The target is the DGQHR domain: MKFAAIKAQMGIWKYYVTTLTFEDISNCVSPIPKEISNSDSYTNLLQRSITDNVENIKEYILKQPERFFNSIVLAIYNGNPKWYELDINVEEYSTYSVGVFEITPGEEIIFPVYGQHRVEGIKKAIIENPDLANEKVPVILIGHQNTSEGKQRTRRLFSTLNRRSF

We start from this 81-residue minibinder: NRLAEELERIENEEIKTPEELLAFFKDVADDVNDSDDIPEKAAVIFALIEYIVKITGDNDDEFFELLNQLAELFGAELIIQ

Modelled complex:
């Protein structure tokens, strides 16, 4: 599976900006691992909030022609993900990078750091209406390291992105 | 708006032969290669990559052949990371 992307960096995070179809999300994106999302507060509130929010998002997708989502943030690890960069070779602008991201579905593990309810809502919506399968959602891809330190880093990012104090 | 016209042209193009495809890529590249507008070039390249993905499907050999031709036309280096 190949798709165009823009590569960029903010702080320590290298990331890829792209779009994915609802079908791609449904086939390739796993639920967030409990070890990344799990906290006493999160676990206790999550069960009811997820059920209500996911159903509302599904109905929004199915029924609202003015539907739109902010970017989903996906973490990727394992397998052999590849980036093929087209370096335009312009002296002033070394920060722009366009290229092809390649994955092998089933080998990489991809999970939402931000937008987990939207991922589940998309999956449910295309089951009820398969004609939505080719619609695209904005996506930011980041690398996840499945080490003790990498898990803590990804957990901190999850907490920051999902904080309700905004 | 030139960028919007280019992107619409890429989206709608129907091509029957390899010669027509290369001529189309060259025509698009010639339109934007004179520009110092790197975001415009990146947006056009993004759209052309999406076009290559669409027409090649699962044919990796054809995909990388076309991707290398695209890189050459834009004077770009293809880097594997």
């Amino acid at each position: 599976m190949k798709f165009a992307a823009i590569k960029a960096q903010m702080g320590i995070w290298k990331y890829y900006v792209t779009t994915l179809t609802f079908e791609d999300i449904s086939n390739c994106v796993s639920p967030i691992p409990k070890e990344i999302s799990n906290s006493d507060s999160y676990t206790n509130l999550l069960q009811r909030s997820i059920t209500d929010n996911v159903e509302n998002i599904k109905e929004y997708i199915l029924k609202q022609p003015e539907r739109f989502f902010n970017s989903i943030v996906l973490a990727i690890y394992n397998g052999n993900p590849k980036w093929y960069e087209l370096d335009i070779n312009v002296e002033e602008y070394s920060t722009y990078s366009v290229g092809v991201f390649e994955i092998t579905p089933g080998e990489e593990i991809i999970f939402p750091v931000y937008g987990q309810h939207r991922v589940e809502g998309i999956k449910k919506a295309i089951i009820e209406n398969p004609d939505l399968a080719n619609e695209k959602v904005p996506v930011i891809l980041i690398g996840h390291q499945n080490t003790s330190e990498g898990k803590q880093r990804t957990r901190r990012l999850f907490s920051t992105l999902n904080r309700r104090s905004f | 708006n030139r960028l919007a016209e280019e992107l619409e042209r890429i989206e709608n193009e129907e091509i029957k032969t390899p010669e027509e495809l290369l001529a189309f890529f060259k025509d698009v590249a010639d339109d934007v290669n004179d520009s110092d507008d790197i975001p415009e070039k990146a947006a056009v390249i993004f759209a052309l990559i999406e076009y290559i993905v669409k027409i090649t499907g699962d044919n990796d050999d054809e995909f990388f052949e076309l991707l290398n031709q695209l890189a050459e036309l834009f004077g770009a280096e293809l880097i594997i990371q």

Every structure and outcome here comes from computer prediction, not from measurement.

Our first step is V53Y/A76V. The binder's V53, in helix 3, touches target K2, and its loop residue A76 touches target L86. The pair is predicted to be tolerated, without a gain, so the starting design remains the incumbent, our best so far. The tyrosine adds target M1 and the valine adds D87 and I88, but contacts lost elsewhere may offset these.

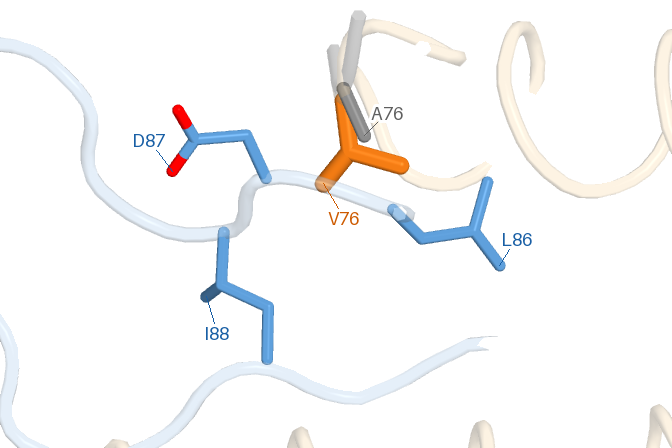
A76V beside target L86, D87 and I88, with the old side chain gray, the new one orange and target residues blue. In every panel, a dashed line is a polar contact in that particular model; the text counts only contacts that most of the models share.

Next comes D36T/L78Y/Q81H. Loop residue D36 has no steady partner. On the binder's strand, L78 touches target Y84 and L86, while Q81 hydrogen-bonds to target K7 and the W83 backbone. Predicted affinity increases, and we keep all three substitutions. H81 holds the backbone bond and trades target K7 for E85, Y78 touches only Y84, and T36 stays unengaged. The new hydrogen bond may help, though we cannot separate the contributions.

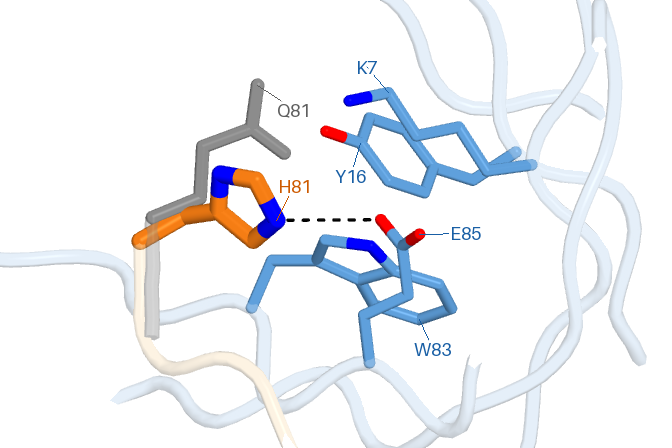
Q81H with target K7, Y16, W83 and E85.

Now consider D60Q/A76L. In helix 4, D60 forms a salt bridge with target K2 but sits near the like-charged E102; A76 rests on target L86. This is predicted to be advantageous and becomes the incumbent. Q60 hydrogen-bonds to both K2 and E102, and L76 spans target L86 and I88. Relieved repulsion, added hydrophobic contact or both could be responsible.

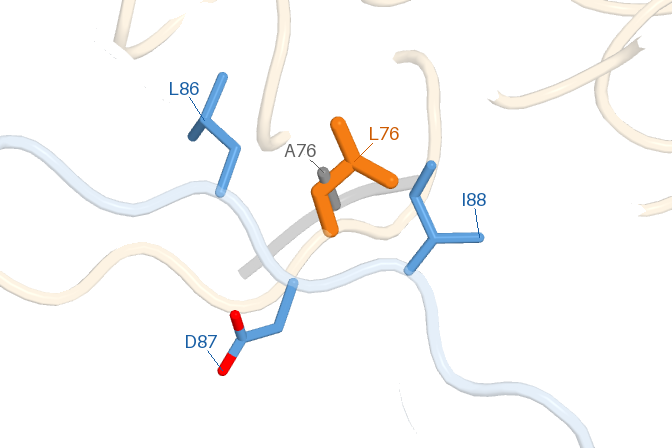
A76L with target L86, D87 and I88.

In F46I/I49L/I80V, binder F46 starts out covering target A4, A5, I6 and V98, I49 meets L86, V98 and G99, and I80 meets Y84. Predicted affinity is about the same, so the incumbent stays. I46 gives up target A4 and A5, L49 exchanges V98 for V100, and V80 retains Y84. These hydrophobic replacements apparently preserve enough packing.

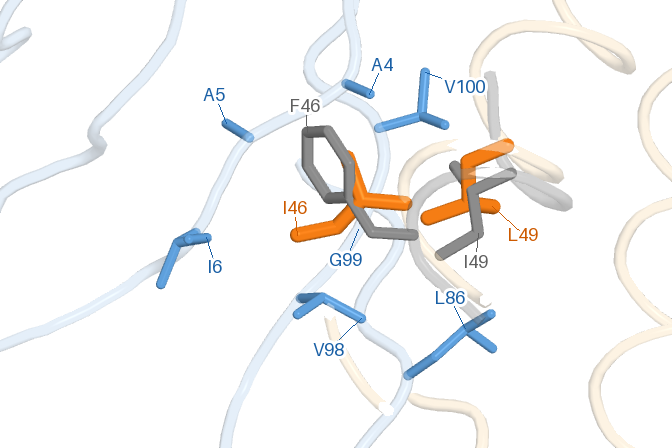
I49L and F46I with target A4, I6, L86, V98 and V100.

What about L76K/E77K? L76 lies against target L86 and I88, and E77 pairs backbone to backbone with target D87, despite their shared charge. The step is expected to hurt badly, and we discard it. K76 only grazes target D87 and N89, and K77 only grazes E85. Losing the hydrophobic contact and the backbone bond probably outweighs any relief of repulsion.

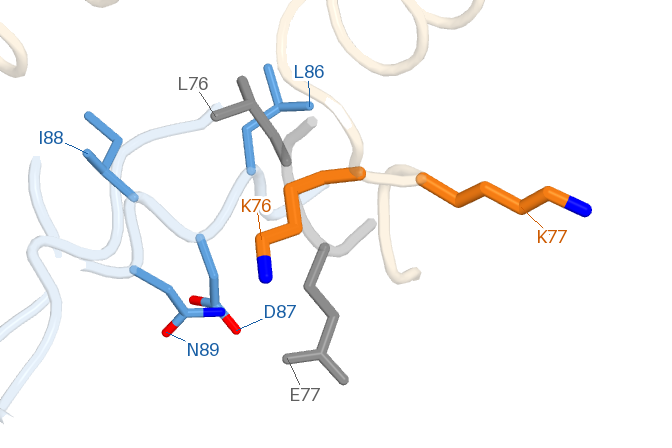
L76K and E77K with target L86, D87, I88 and N89.

We turn to I45V/V53I/E77R/I79T. In helix 3, I45 touches target I88, and V53 touches K2 and V100; binder E77 and I79 bond to the backbone of target D87 and E85. The combination is expected to help, and all four are carried forward. V45 adds target V98, I53 adds F3 and A4, and both backbone bonds survive, with R77 now lying against D87. Fuller packing and a complementary charge are plausible reasons, though neither is isolated.

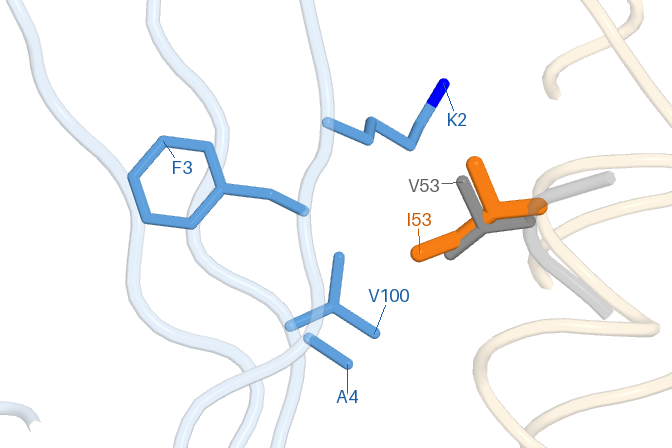
V53I with target K2, F3, A4 and V100.

On this background we take F46I/I49L, changing two binder residues that both touch target A4 and V98. The pair is predicted to be tolerated but no better, and is not kept. Both lose A4, while I46 retains target I6 and V98 and L49 picks up V100. Again, this patch seems to accept more than one hydrophobic shape.

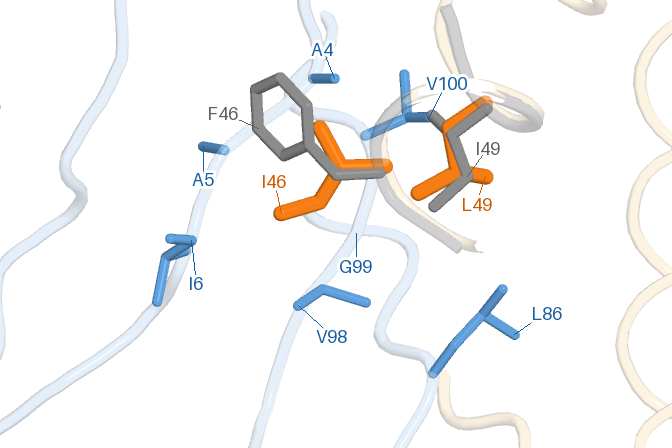
I49L and F46I with target A4, I6, L86, V98 and V100.

The next step is I38Y/I49F/R77Y. Binder I38 touches target I88, V90 and Y96, I49 sits among A4, L86, V98 and G99, and R77 pairs with D87. Predicted affinity decreases sharply, so the incumbent holds. Y38 loses target I88, F49 swaps A4 for V100, and Y77 loses the backbone bond. The bulky rings may together disturb how the binder seats.

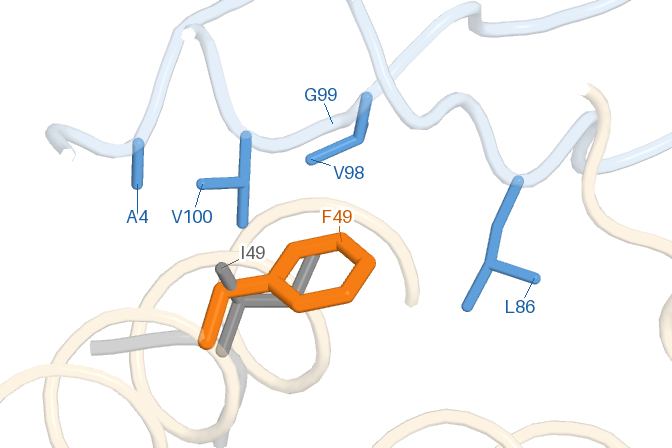
I49F with target A4, L86, V98, G99 and V100.

Then comes F46Y/I53F/H81R. Binder F46 covers target A4 through I6 and V98, I53 covers K2 through A4 and V100, and H81 touches W83 and E85. This is predicted to be very damaging and is dropped. Both rings keep the old partners, and R81 gains a salt bridge to target E85 while approaching the positive K7. Repulsion or crowding may contribute, but the contacts do not clearly explain so large a loss.

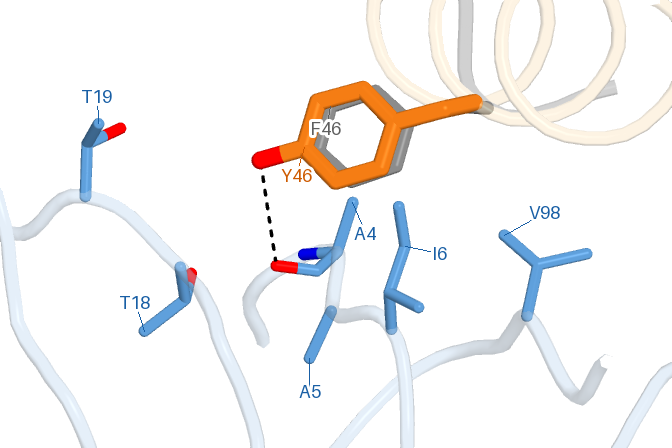
F46Y with target A4, A5, I6, T18, T19 and V98.

Consider E50K/F63Y/I80R. Binder E50 forms a salt bridge with target K136, F63 lies against K2, Y84 and V100, and I80 touches Y84. Predicted affinity decreases greatly, and we keep the incumbent. K50 loses the bridge, Y63 loses Y84, and R80 sits near target K82. Bringing positive charges toward target lysines is a likely part of the cost.

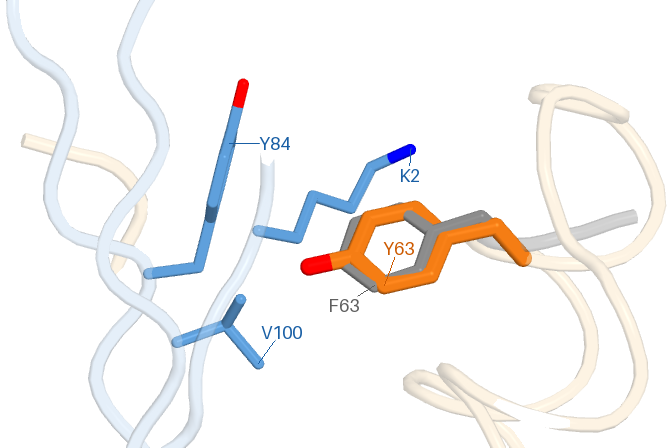
F63Y with target K2, Y84 and V100.

With E50S/L67N/A71K, we change the partner of target K136 and two helix 4 residues: L67, which touches target Y84 and L86, and A71, which just brushes L86. The step is expected to hurt severely and is set aside. The binder can no longer be placed reliably on the target, so we have no new contacts to read. Polar side chains facing a hydrophobic patch, plus the missing acid, are plausible causes.

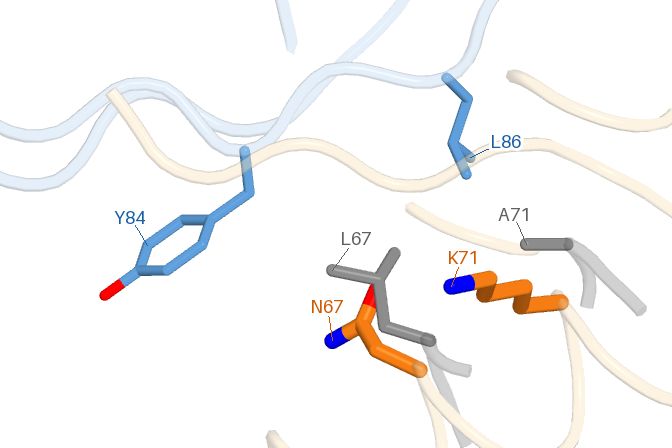
L67N and A71K with target Y84 and L86.

Now take I49L/Q60E. I49 touches target A4, L86, V98 and G99, and Q60 hydrogen-bonds to target K2 and E102. Predicted affinity hardly moves, and the incumbent stays. L49 trades target A4 for V100, while E60 forms a salt bridge with K2 close to the acidic E102. Attraction and repulsion may roughly cancel, which cautions against crediting glutamine alone for the earlier gain.

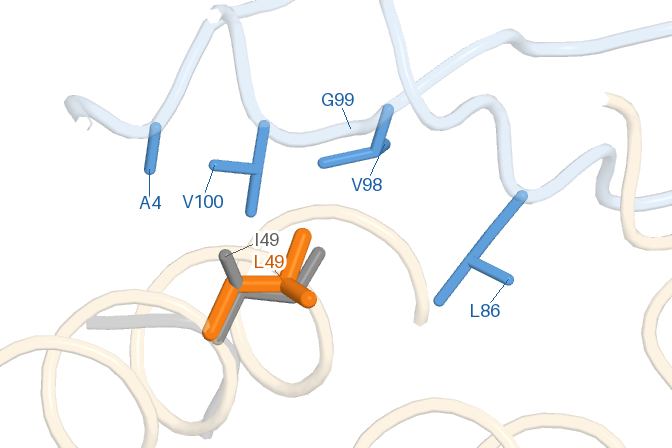
I49L with target A4, L86, V98, G99 and V100.

F63P/F64E changes neighbors in helix 4. Both touch target Y84, and F63 also reaches target K2 and V100. The pair is predicted to be highly damaging and is rejected. P63 keeps only K2, E64 still meets Y84, and binder Q60 loses its hydrogen bonds to the target. Lost aromatic packing probably matters, and proline may also distort the helix.

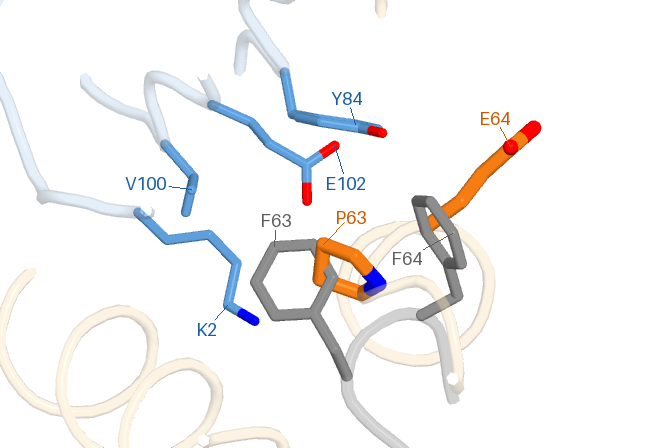
F63P and F64E with target K2, Y84, V100 and E102.

Next is F63I/A71I. Binder F63 spans target K2, Y84 and V100, while A71 skims target L86. Predicted affinity decreases steeply, leaving the incumbent in place. I71 now presses against L86, but I63 retains only K2, and helix 3 loses contacts with target I88 and V98. Isoleucine may lack the ring's reach, or added bulk at binder position 71 may shift the helices.

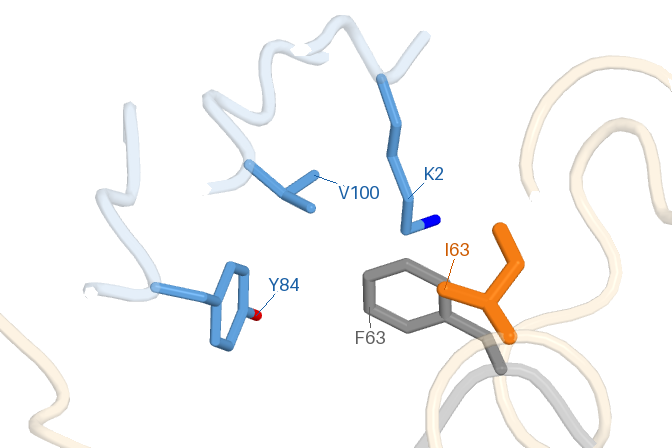
F63I with target K2, Y84 and V100.

We move to E50M/I53P/Q60E/R77H. Binder E50 pairs with target K136, I53 covers K2 through A4 and V100, Q60 bonds to K2 and E102, and R77 pairs with D87. This is expected to hurt greatly and is not kept. M50 touches target A4 but forms no salt bridge, P53 keeps only K2, and H77 loses the backbone bond. E60 behaves as it did when tolerated, so suspicion falls on the other substitutions, including a proline within a helix.

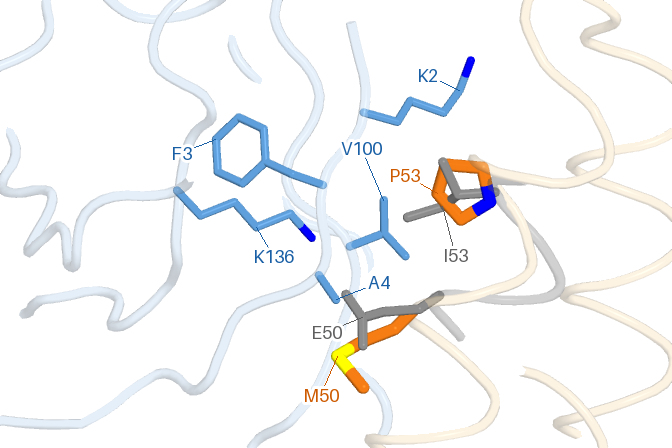
I53P and E50M with target K2, F3, A4, V100 and K136.

How about A42V/L70K/R77Y? Binder A42 touches target Y96, L70 touches L86, and R77 pairs with D87. The step is predicted to be strongly damaging, and the incumbent stands. V42 adds target I6, I88 and V98, K70 has no steady partner, and Y77 keeps only the backbone bond. Binder I38 and F46 lose target I88 and I6 respectively, so valine may displace its neighbors while lysine gives up useful packing.

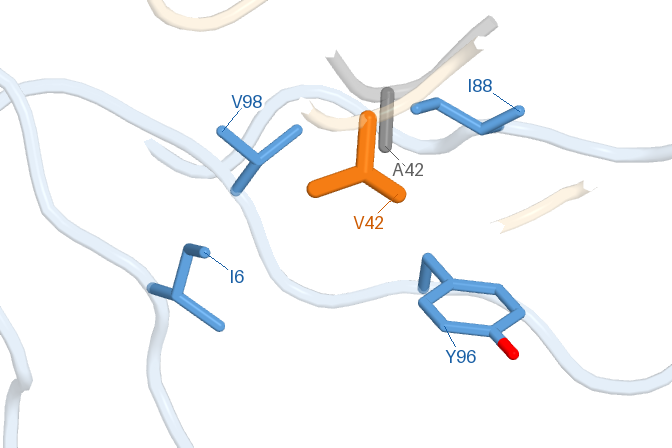
A42V with target I6, I88, Y96 and V98.

Consider P39L/A42V/L76F. Binder P39 has no steady contact in the incumbent, A42 touches target Y96, and L76 lies along target L86 through I88. Predicted affinity decreases markedly, and we discard the step. L39 brushes Y96, V42 adds I88, and F76 retains L86 and I88. These modest shifts do not explain the loss, though the larger side chains may fit poorly.

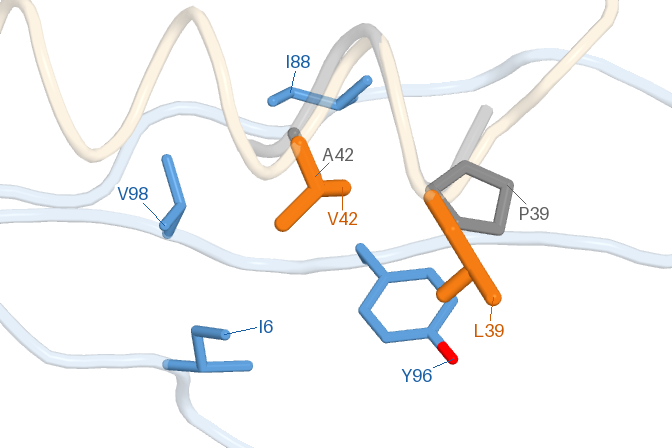
A42V and P39L with target I6, I88, Y96 and V98.

The best design overall carries D36T/I45V/V53I/D60Q/A76L/E77R/L78Y/I79T/Q81H. Its interface is modelled with confidence, and it is predicted to bind far better than the start.

Its sequence is: NRLAEELERIENEEIKTPEELLAFFKDVADDVNDSTDIPEKAAVVFALIEYIIKITGDNQDEFFELLNQLAELFGLRYTIH

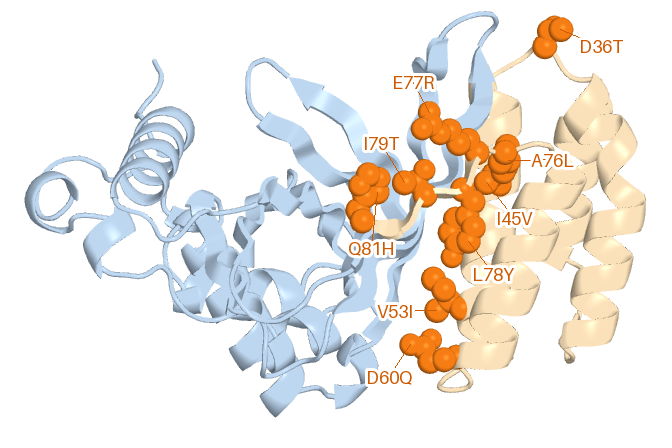
The final complex, with the target pale blue, the binder pale orange and side chains that differ from the start as orange spheres.

So what does this target want? The predictions favor a binder strand whose positions 77, 79 and 81 pair with the backbone of target D87, E85 and W83, with arginine at 77 and a leucine at 76 covering target L86 and I88. From helix 3 they favor hydrophobic side chains at 38, 45, 46, 49 and 53, with isoleucine at 53, some freedom at 46 and 49, and a small alanine at 42. From helix 4 they favor phenylalanines at 63 and 64 and leucines at 67 and 70, together covering target Y84 and L86. Among polar contacts, they favor glutamate at 50 for target K136, and glutamine or glutamate at 60 for target K2.

Because the substitutions come in groups, the warnings are inferences. The predictions favor avoiding prolines within these helices, polar residues on the hydrophobic face, positive charges near target lysines, loss of the phenylalanine at binder position 63, and several bulky additions at once.